The target is UDP-N-acetyl-D-mannosamine dehydrogenase from Pseudogracilibacillus auburnensis, possibly a single domain of it.

Target sequence: MPTHVLKRIRDIMREHNIKDISKVGLYGLTYKENVDDTRESPTLQILERMDEHLAFGVKVFDPFVKERIVDHQFKNFEDFINEIEILVIMVGHDHIKNNMELIKDKFILDTRNICTFEGTYKL

Starting nanobody, numbered sequentially along the chain: QVQLVESGGGLVQPGRSLRLSCAASGYTISTDRIAWYRQAPGKQRELVASISSRGTTNYADSVKGRFTISRDNGKNTVYLQMNSLKPEDTAVYYCNVVNRGYWGQGTQVTVSS

Predicted structure:
Amino acid sequence: MPTHVLKRIRDIMREHNIKDISKVGLYGLTYKENVDDTRESPTLQILERMDEHLAFGVKVFDPFVKERIVDHQFKNFEDFINEIEILVIMVGHDHIKNNMELIKDKFILDTRNICTFEGTYKL
Amino acid sequence: QVQLVESGGGLVQPGRSLRLSCAASGYTISTDRIAWYRQAPGKQRELVASISSRGTTNYADSVKGRFTISRDNGKNTVYLQMNSLKPEDTAVYYCNVVNRGYWGQGTQVTVSS
């Protein structure tokens, strides 16, 4: 999972000539939707892999994880969205389903199949 | 009923310029990212350029420095200025509202001596 997600992110960045990893945002830090539990989080595994490859600056947001547990973790969703061009949906919280208008301007990798948009990237 | 209508294609000599337009009706594109794609015969469709609702642009490496995407939200229209055209730019050009299933019918661009 983490290796495949990283490959997809790199492919999307290449396709759109986005070279700055800080334009990528990971949505969701929990192991499943609508909880605050980060045990076995796929997103934390991805972040570890990015650190190993010196890919620093990726942005992170989860509406249920209030405590800062990773670098570049945002508390405000709109601030997070306004700072990125590629959104990677790692967890399908109801929160993002209720905010689809705010994300429609982003290149989206939807790993949870929760977007009703056409043309989003899938795994 | 949503329509995207591309225009401005044609036959031109190498080194010349064309300006493509994508006019939307039945849908206001001011808050969407708009992209130009192209497809040459026998090839997969490829991204050419995109422009976000806030004006952030991205370009394929093969066109960077030669093509410019722009938008006029007052006219509900997106443009692709294509300078220094090459035979490799020959394709049907399509506009698309990103994350929506709205595509134009395409406009042919042919660059040939």
């Amino acid at each position: 999972m983490p290796t495949h997600v990283l490959k997809r992110i790199r492919d999307i960045m290449r396709e759109h000539n986005i070279k700055d990893i800080s334009k990528v945002g990971l949505y969701g830090l929990t192991y499943k939707e609508n909880v605050d539990d980060t045990r076995e989080s796929p997103t934390l595994q991805i972040l570890e892999r990015m650190d190993e490859h010196l890919a620093f600056g990726v942005k992170v947001f989860d509406p249920f994880v209030k405590e800062r547990i990773v670098d570049h973790q945002f508390k405000n969703f709109e601030d997070f969205i306004n700072e990125i061009e590629i959104l990677v949906i790692m967890v399908g919280h109801d929160h993002i389903k209720n905010n689809m208008e705010l994300i429609k301007d982003k290149f989206i990798l939807d790993t949870r199949n929760i977007c009703t948009f056409e043309g989003t990237y899938k795994l | 009923q949503v329509q995207l209508v591309e225009s401005g294609g044609g036959l031109v000599q190498p080194g010349r310029s064309l300006r493509l337009s994508c006019a939307a009706s039945g849908y206001t594109i001011s808050t969407d990212r708009i992209a130009w794609y192209r497809q040459a015969p026998g090839k997969q469709r490829e991204l050419v350029a995109s422009i976000s609702s806030r004006g952030t642009t991205n370009y394929a490496d093969s066109v960077k420095g030669r093509f410019t995407i722009s938008r006029d939200n007052g006219k509900n229209t997106v443009y692709l200025q294509m300078n220094s055209l090459k035979p490799e730019d020959t394709a049907v050009y399509y506009c698309n509202v990103v994350n929506r299933g709205y595509w134009g019918q395409g406009t042919q661009v042919t660059v040939s001596s």

All structures and outcomes below are predictions from computer models, and none has been checked by experiment.

The first mutant carries S53G in the binder's CDR2, where serine hydrogen-bonds to target D105 through both side chain and backbone. It comes out ahead of the starting design in the prediction and becomes the incumbent. Glycine keeps only the backbone bond, and binder R33 loses its own backbone bond to D105. The contacts do not explain the gain, though glycine may let the loop settle more comfortably.

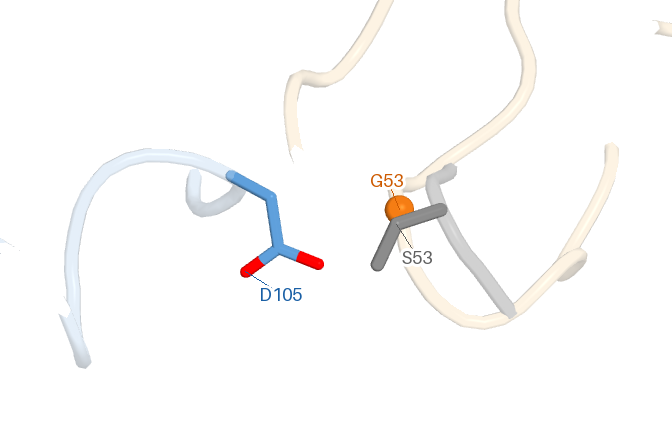
S53G beside target D105, with the old side chain gray, the new one orange and the target blue. Each close-up shows one of several predicted models, with close polar atoms joined by dashes; the text goes by what most predictions agree on, which may be fewer bonds.

G53N places a side chain on that glycine, whose backbone bonds to target D105. The mutant is inferior by the score. Asparagine keeps the bond and packs against D105, and binder R33 regains its backbone bond, but binder D32 stops packing on target K104. Since serine also trails glycine, this spot may have little use for a side chain.

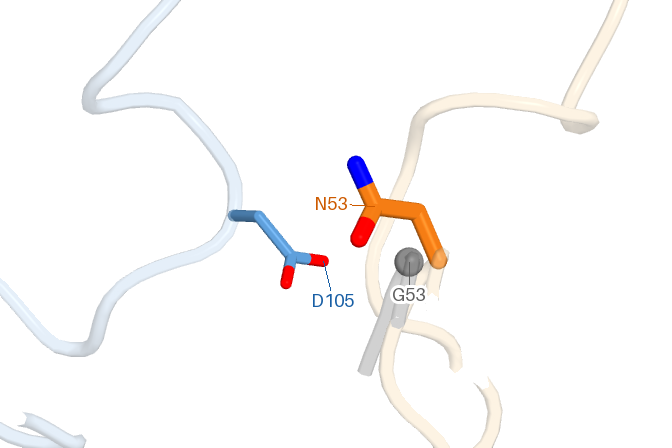
G53N and target D105.

R33S shortens a CDR1 arginine that forms a salt bridge with target E85, bonds to the backbone of D105 and lies against D105 and F107. This is a far poorer predicted binder, and the model cannot place it reliably. Serine presumably lacks both the reach and the charge to tie these residues together.

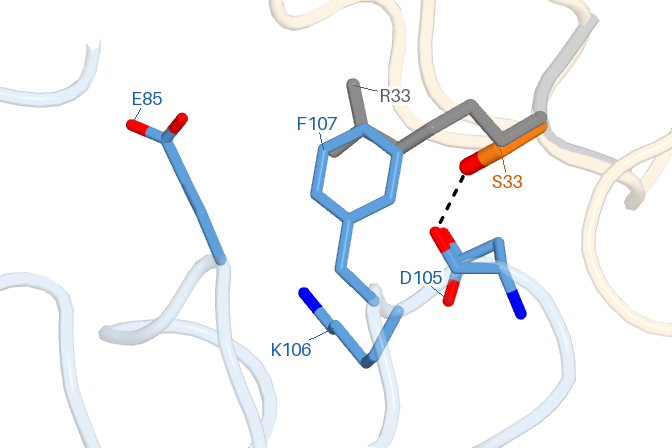
R33S with target E85, D105, K106 and F107.

D32E lengthens the neighboring CDR1 aspartate, which packs against target K104 and forms a salt bridge with it. The mutant falls behind in the prediction. Glutamate still touches K104 but loses the bridge, while binder S52 moves against target D105. The extra methylene probably carries the charge out of position.

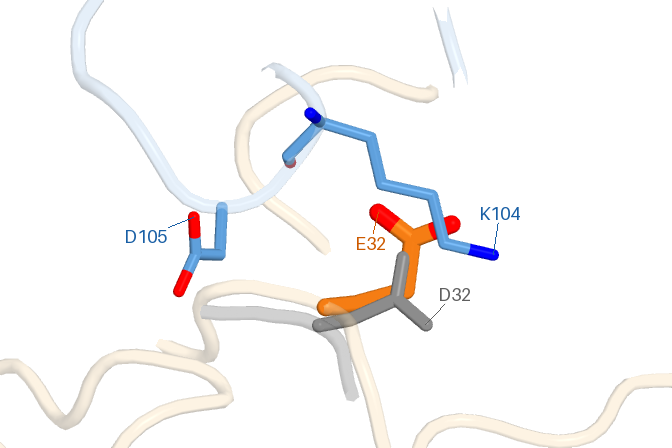
D32E near target K104 and D105.

In CDR2, R54Y replaces an arginine hydrogen-bonded to target N82. By the score it is far inferior, and no trustworthy complex emerges. A rigid aromatic ring may not fit where a flexible chain does, but there are no contacts to confirm this.

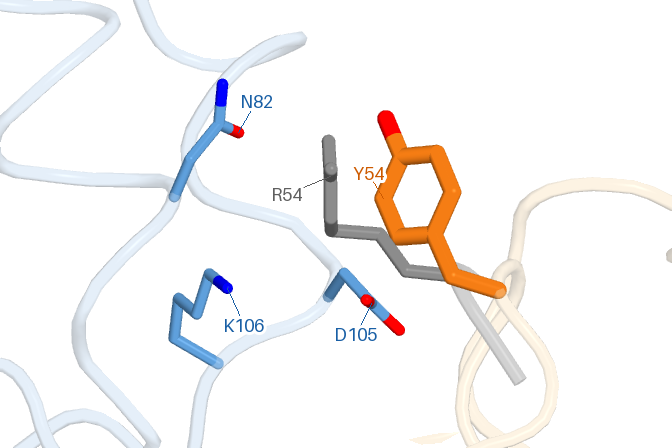
R54Y among target N82, D105 and K106.

S52F enlarges a CDR2 serine that only grazes target D105. The mutant comes out far behind in the prediction, with its placement on the target uncertain. Light contact need not mean spare room, and the ring plausibly crowds the target or the binder's own loop.

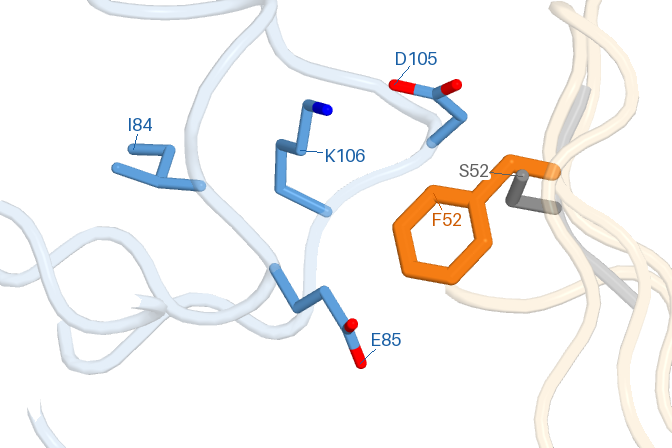
S52F with target I84, E85, D105 and K106.

The CDR3 swap R100L removes an arginine in marginal contact with target E118. The score is essentially unchanged, so the incumbent stays. Leucine packs on target F117, and binder Y27, Y37 and S52 pick up contacts with target K104, E15 and D105, respectively, while binder D32 loses its packing on K104. Evidently, added contacts need not improve a design.

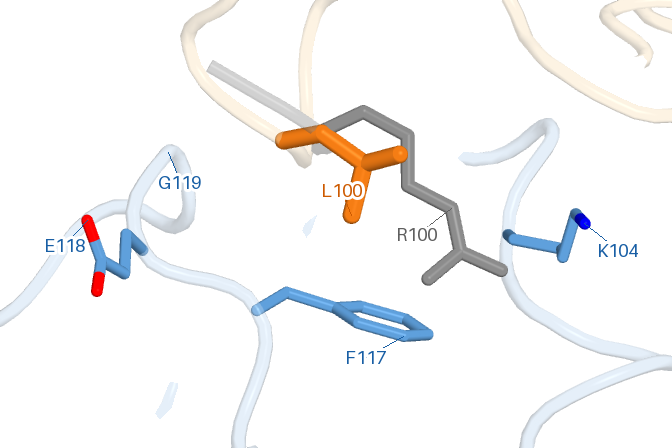
R100L alongside target K104, F117, E118 and G119.

D32S takes the charge from the CDR1 aspartate that rests on and pairs with target K104. The result is a poorer predicted binder. Serine scarcely reaches K104 or D105, and the missing salt bridge is again the likely cost.

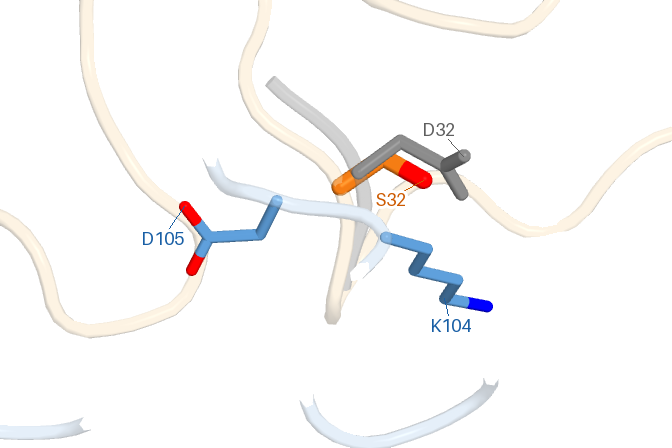
D32S near target K104 and D105.

R54N puts a shorter, neutral residue in place of the CDR2 arginine bonded to target N82. Mutant and incumbent finish about level in the prediction, and the swap is not kept. Asparagine loses the bond and merely brushes target D105, suggesting that the N82 contact is dispensable in this background.

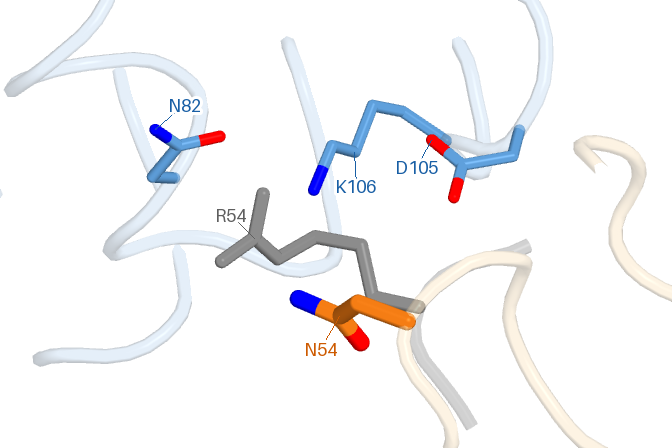
R54N among target N82, D105 and K106.

N58L changes a CDR2 asparagine that sits loosely beside target H16, I18, E85 and F107. This mutant is superior by the score and becomes the incumbent, carrying S53G/N58L. Leucine packs against I18 and F107, a hydrophobic patch that probably suits it better than an amide. Elsewhere, binder Y37 bonds to target E15 and binder N99 engages target G119 and T120, while binder D32 and T56 lose some packing.

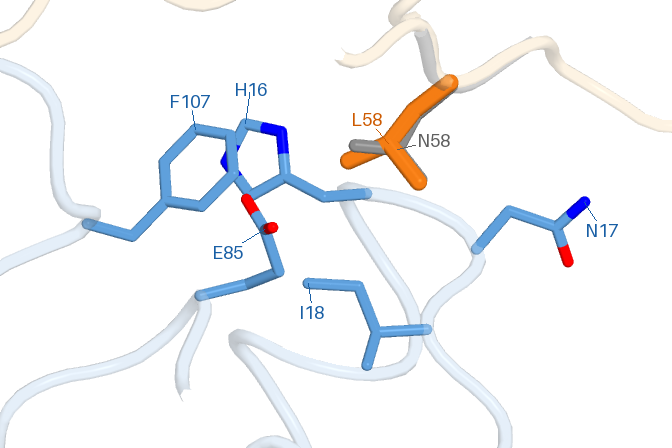
N58L with target H16, N17, I18, E85 and F107.

D32Y substitutes an aromatic ring for the CDR1 aspartate salt-bridged to target K104. It comes out behind in the prediction. Tyrosine packs on the lysine but cannot offer it a negative charge. Binder R33 also loses its bond to the target D105 backbone, and binder N99 its contacts with target G119 and T120, so the disturbance seems to spread.

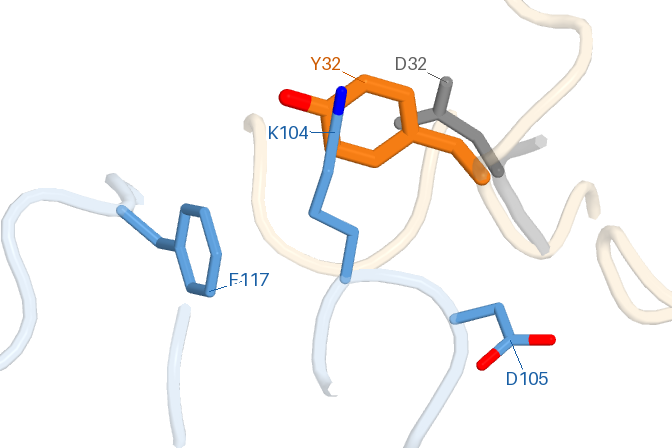
D32Y with target K104, D105 and F117.

In CDR3, N99R replaces an asparagine that bonds to the backbone of target K104 and K106, packs on I108, F117 and T120, and pairs main chain to main chain with G119. The mutant is a much poorer predicted binder, for which no dependable binding mode is found. Arginine is probably too long for a site that holds a small amide so closely.

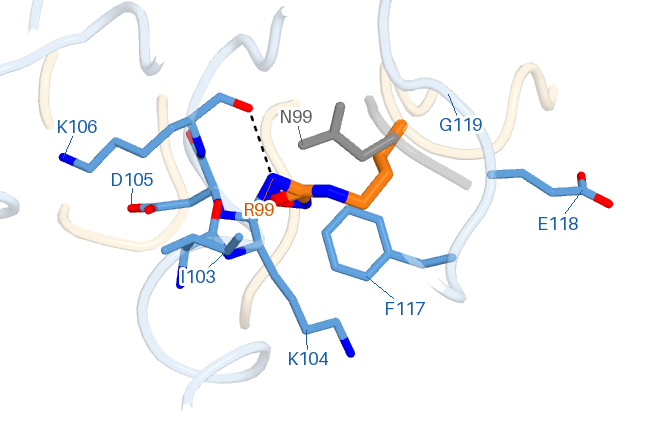
N99R amid target I103, K104, D105, K106, F117, E118 and G119.

T56N alters a CDR2 threonine that has only faint contact with target E85. The score hardly moves, and the incumbent is retained. Asparagine does hydrogen-bond to E85, but such a bond may gain little over those both residues could make with water.

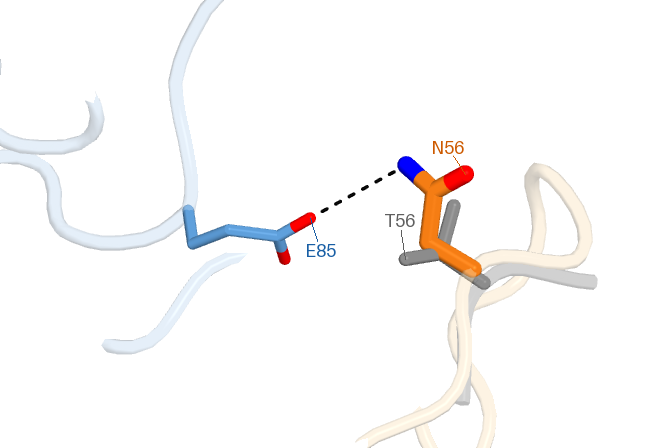
T56N and target E85.

R100M replaces the CDR3 arginine, which now lies against target F117 and near the like-charged K104. The mutant comes out ahead in the prediction, making S53G/N58L/R100M the incumbent. Methionine keeps the F117 packing without the repulsion. Binder Y27 takes over from T31 in bonding to K104, binder T56 regains target E85, and binder N99 lets go of target T120. Charge removal may help, but leucine gave no gain earlier, so methionine's flexibility or the changed background probably matters too.

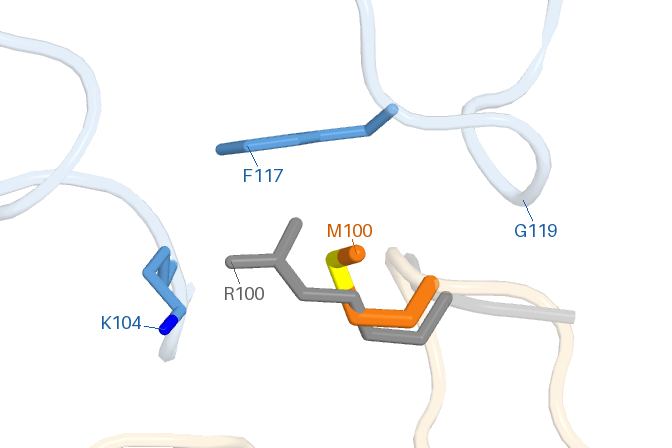
R100M alongside target K104, F117 and G119.

D32Y is tried again on this incumbent, where the aspartate still forms its salt bridge with target K104. This time the mutant is far inferior by the score. Tyrosine again only packs on K104, and although binder N99 recovers target T120, binder Y27 and R33 lose their bonds to target K104 and the D105 backbone. Losing both polar partners of K104 may explain the larger penalty.

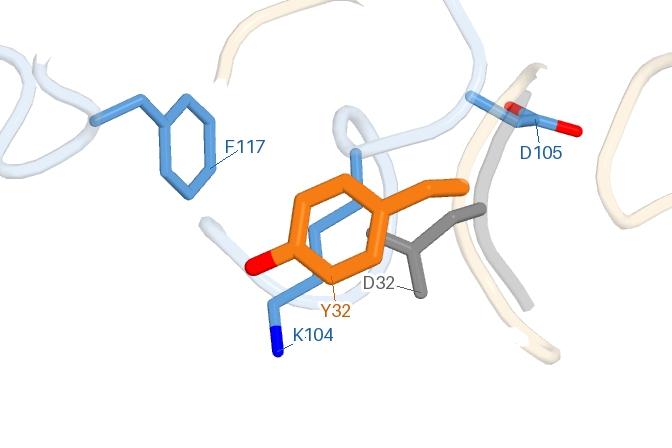
D32Y beside target K104, D105 and F117.

V98H swaps out a CDR3 valine that rests on target F107. It is a poorer predicted binder. Histidine touches both D105 and F107 and bonds to the K106 backbone, and binder T31 and D32 add contacts with target K104. However, binder S52 and R54 lose contacts with D105, and binder Y37 its bond to target E15. The larger ring may nudge the nanobody out of place.

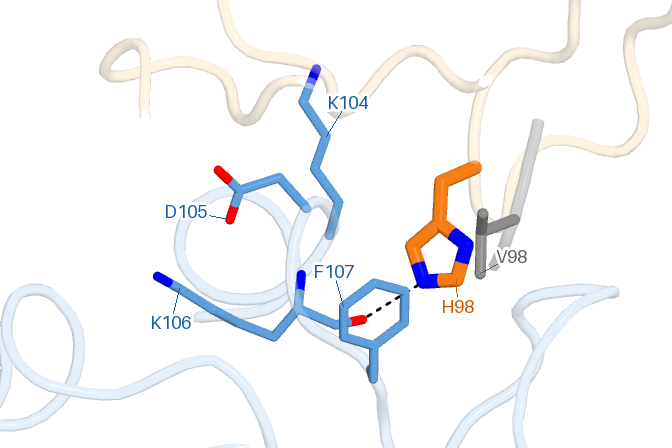
V98H with target K104, D105, K106 and F107.

N99Q adds a methylene to the CDR3 asparagine that bonds to the backbone of target K104 and K106, packs on I108 and F117, and pairs with the main chain of E118 and G119. The prediction puts it behind the incumbent. Glutamine keeps most of this and bonds to T120, but only packs against K104, and binder M100 leaves F117. Despite new K104 contacts from binder T31 and D32, asparagine's length seems the better fit.

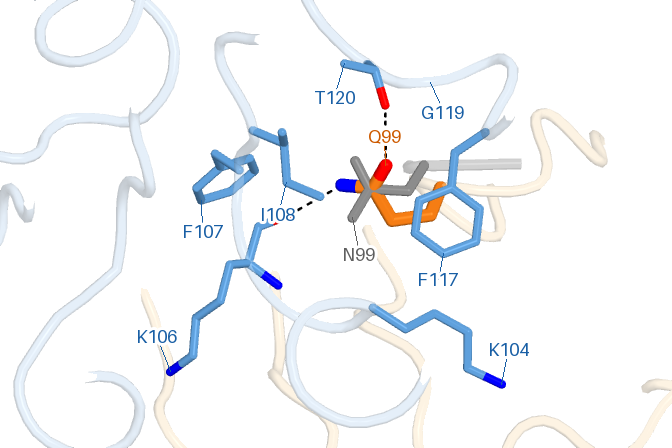
N99Q amid target K104, K106, F107, I108, F117, G119 and T120.

R54V replaces the CDR2 arginine, which in this incumbent bonds to target N82 and the L102 backbone, lies near the like-charged K106, and holds D105 through packing, a backbone bond and a salt bridge. The mutant is inferior by the score. Valine just skims D105, and binder T56 slips off target E85. As asparagine was tolerated earlier, either the site prefers polar residues or arginine matters more in this background.

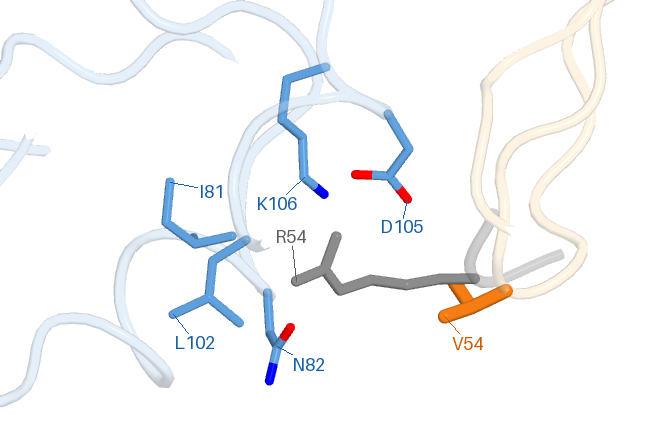
R54V among target I81, N82, L102, D105 and K106.

D32L trades the CDR1 aspartate paired with target K104 for a nonpolar residue of similar shape. The mutant is a poorer predicted binder. Leucine packs against K104 with no other contacts changing, which points to the lost salt bridge as the cause.

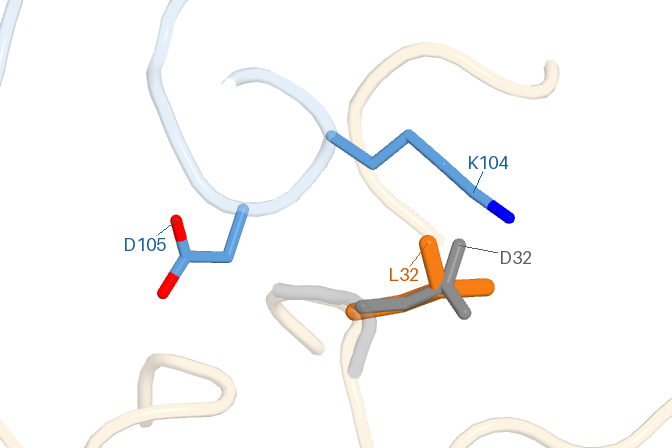
D32L near target K104 and D105.

The best design overall is S53G/N58L/R100M, which is far superior to the start by the score and has a confidently modelled interface.

Final sequence: QVQLVESGGGLVQPGRSLRLSCAASGYTISTDRIAWYRQAPGKQRELVASISGRGTTLYADSVKGRFTISRDNGKNTVYLQMNSLKPEDTAVYYCNVVNMGYWGQGTQVTVSS

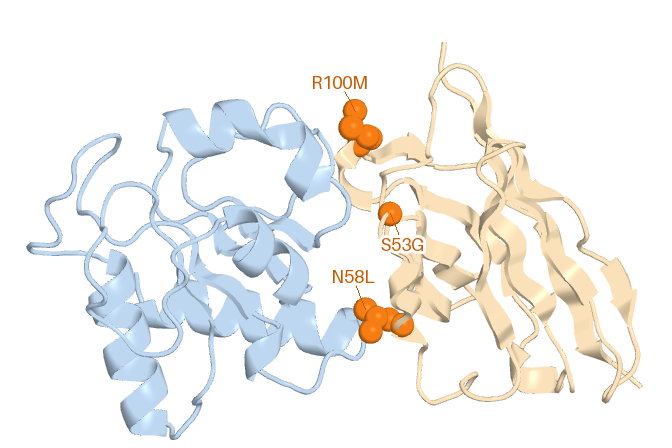
The final complex, with the target pale blue, the binder pale orange and side chains that differ from the start as orange spheres.

The predictions favor a binder that grips target K104 through F107 with closely matched polar groups. Aspartate at binder position 32 pairs with K104, arginine at 33 spans E85, D105 and F107, and asparagine at 99 meets the backbone of K104 and K106. Around them, the models prefer compact hydrophobic residues, leucine at 58 on target I18 and F107 and valine at 98 on F107, plus methionine at 100 on F117. Near target D105, they favor glycine at binder position 53, a small residue at 52 and a polar one such as arginine at 54.

They disfavor aromatic rings at binder positions 32, 52, 54 and 98, shortening R33, removing the charge of D32, and lengthening D32 or N99 by even one methylene. An extra contact is not enough reason to keep a swap, particularly if it displaces one of these interactions.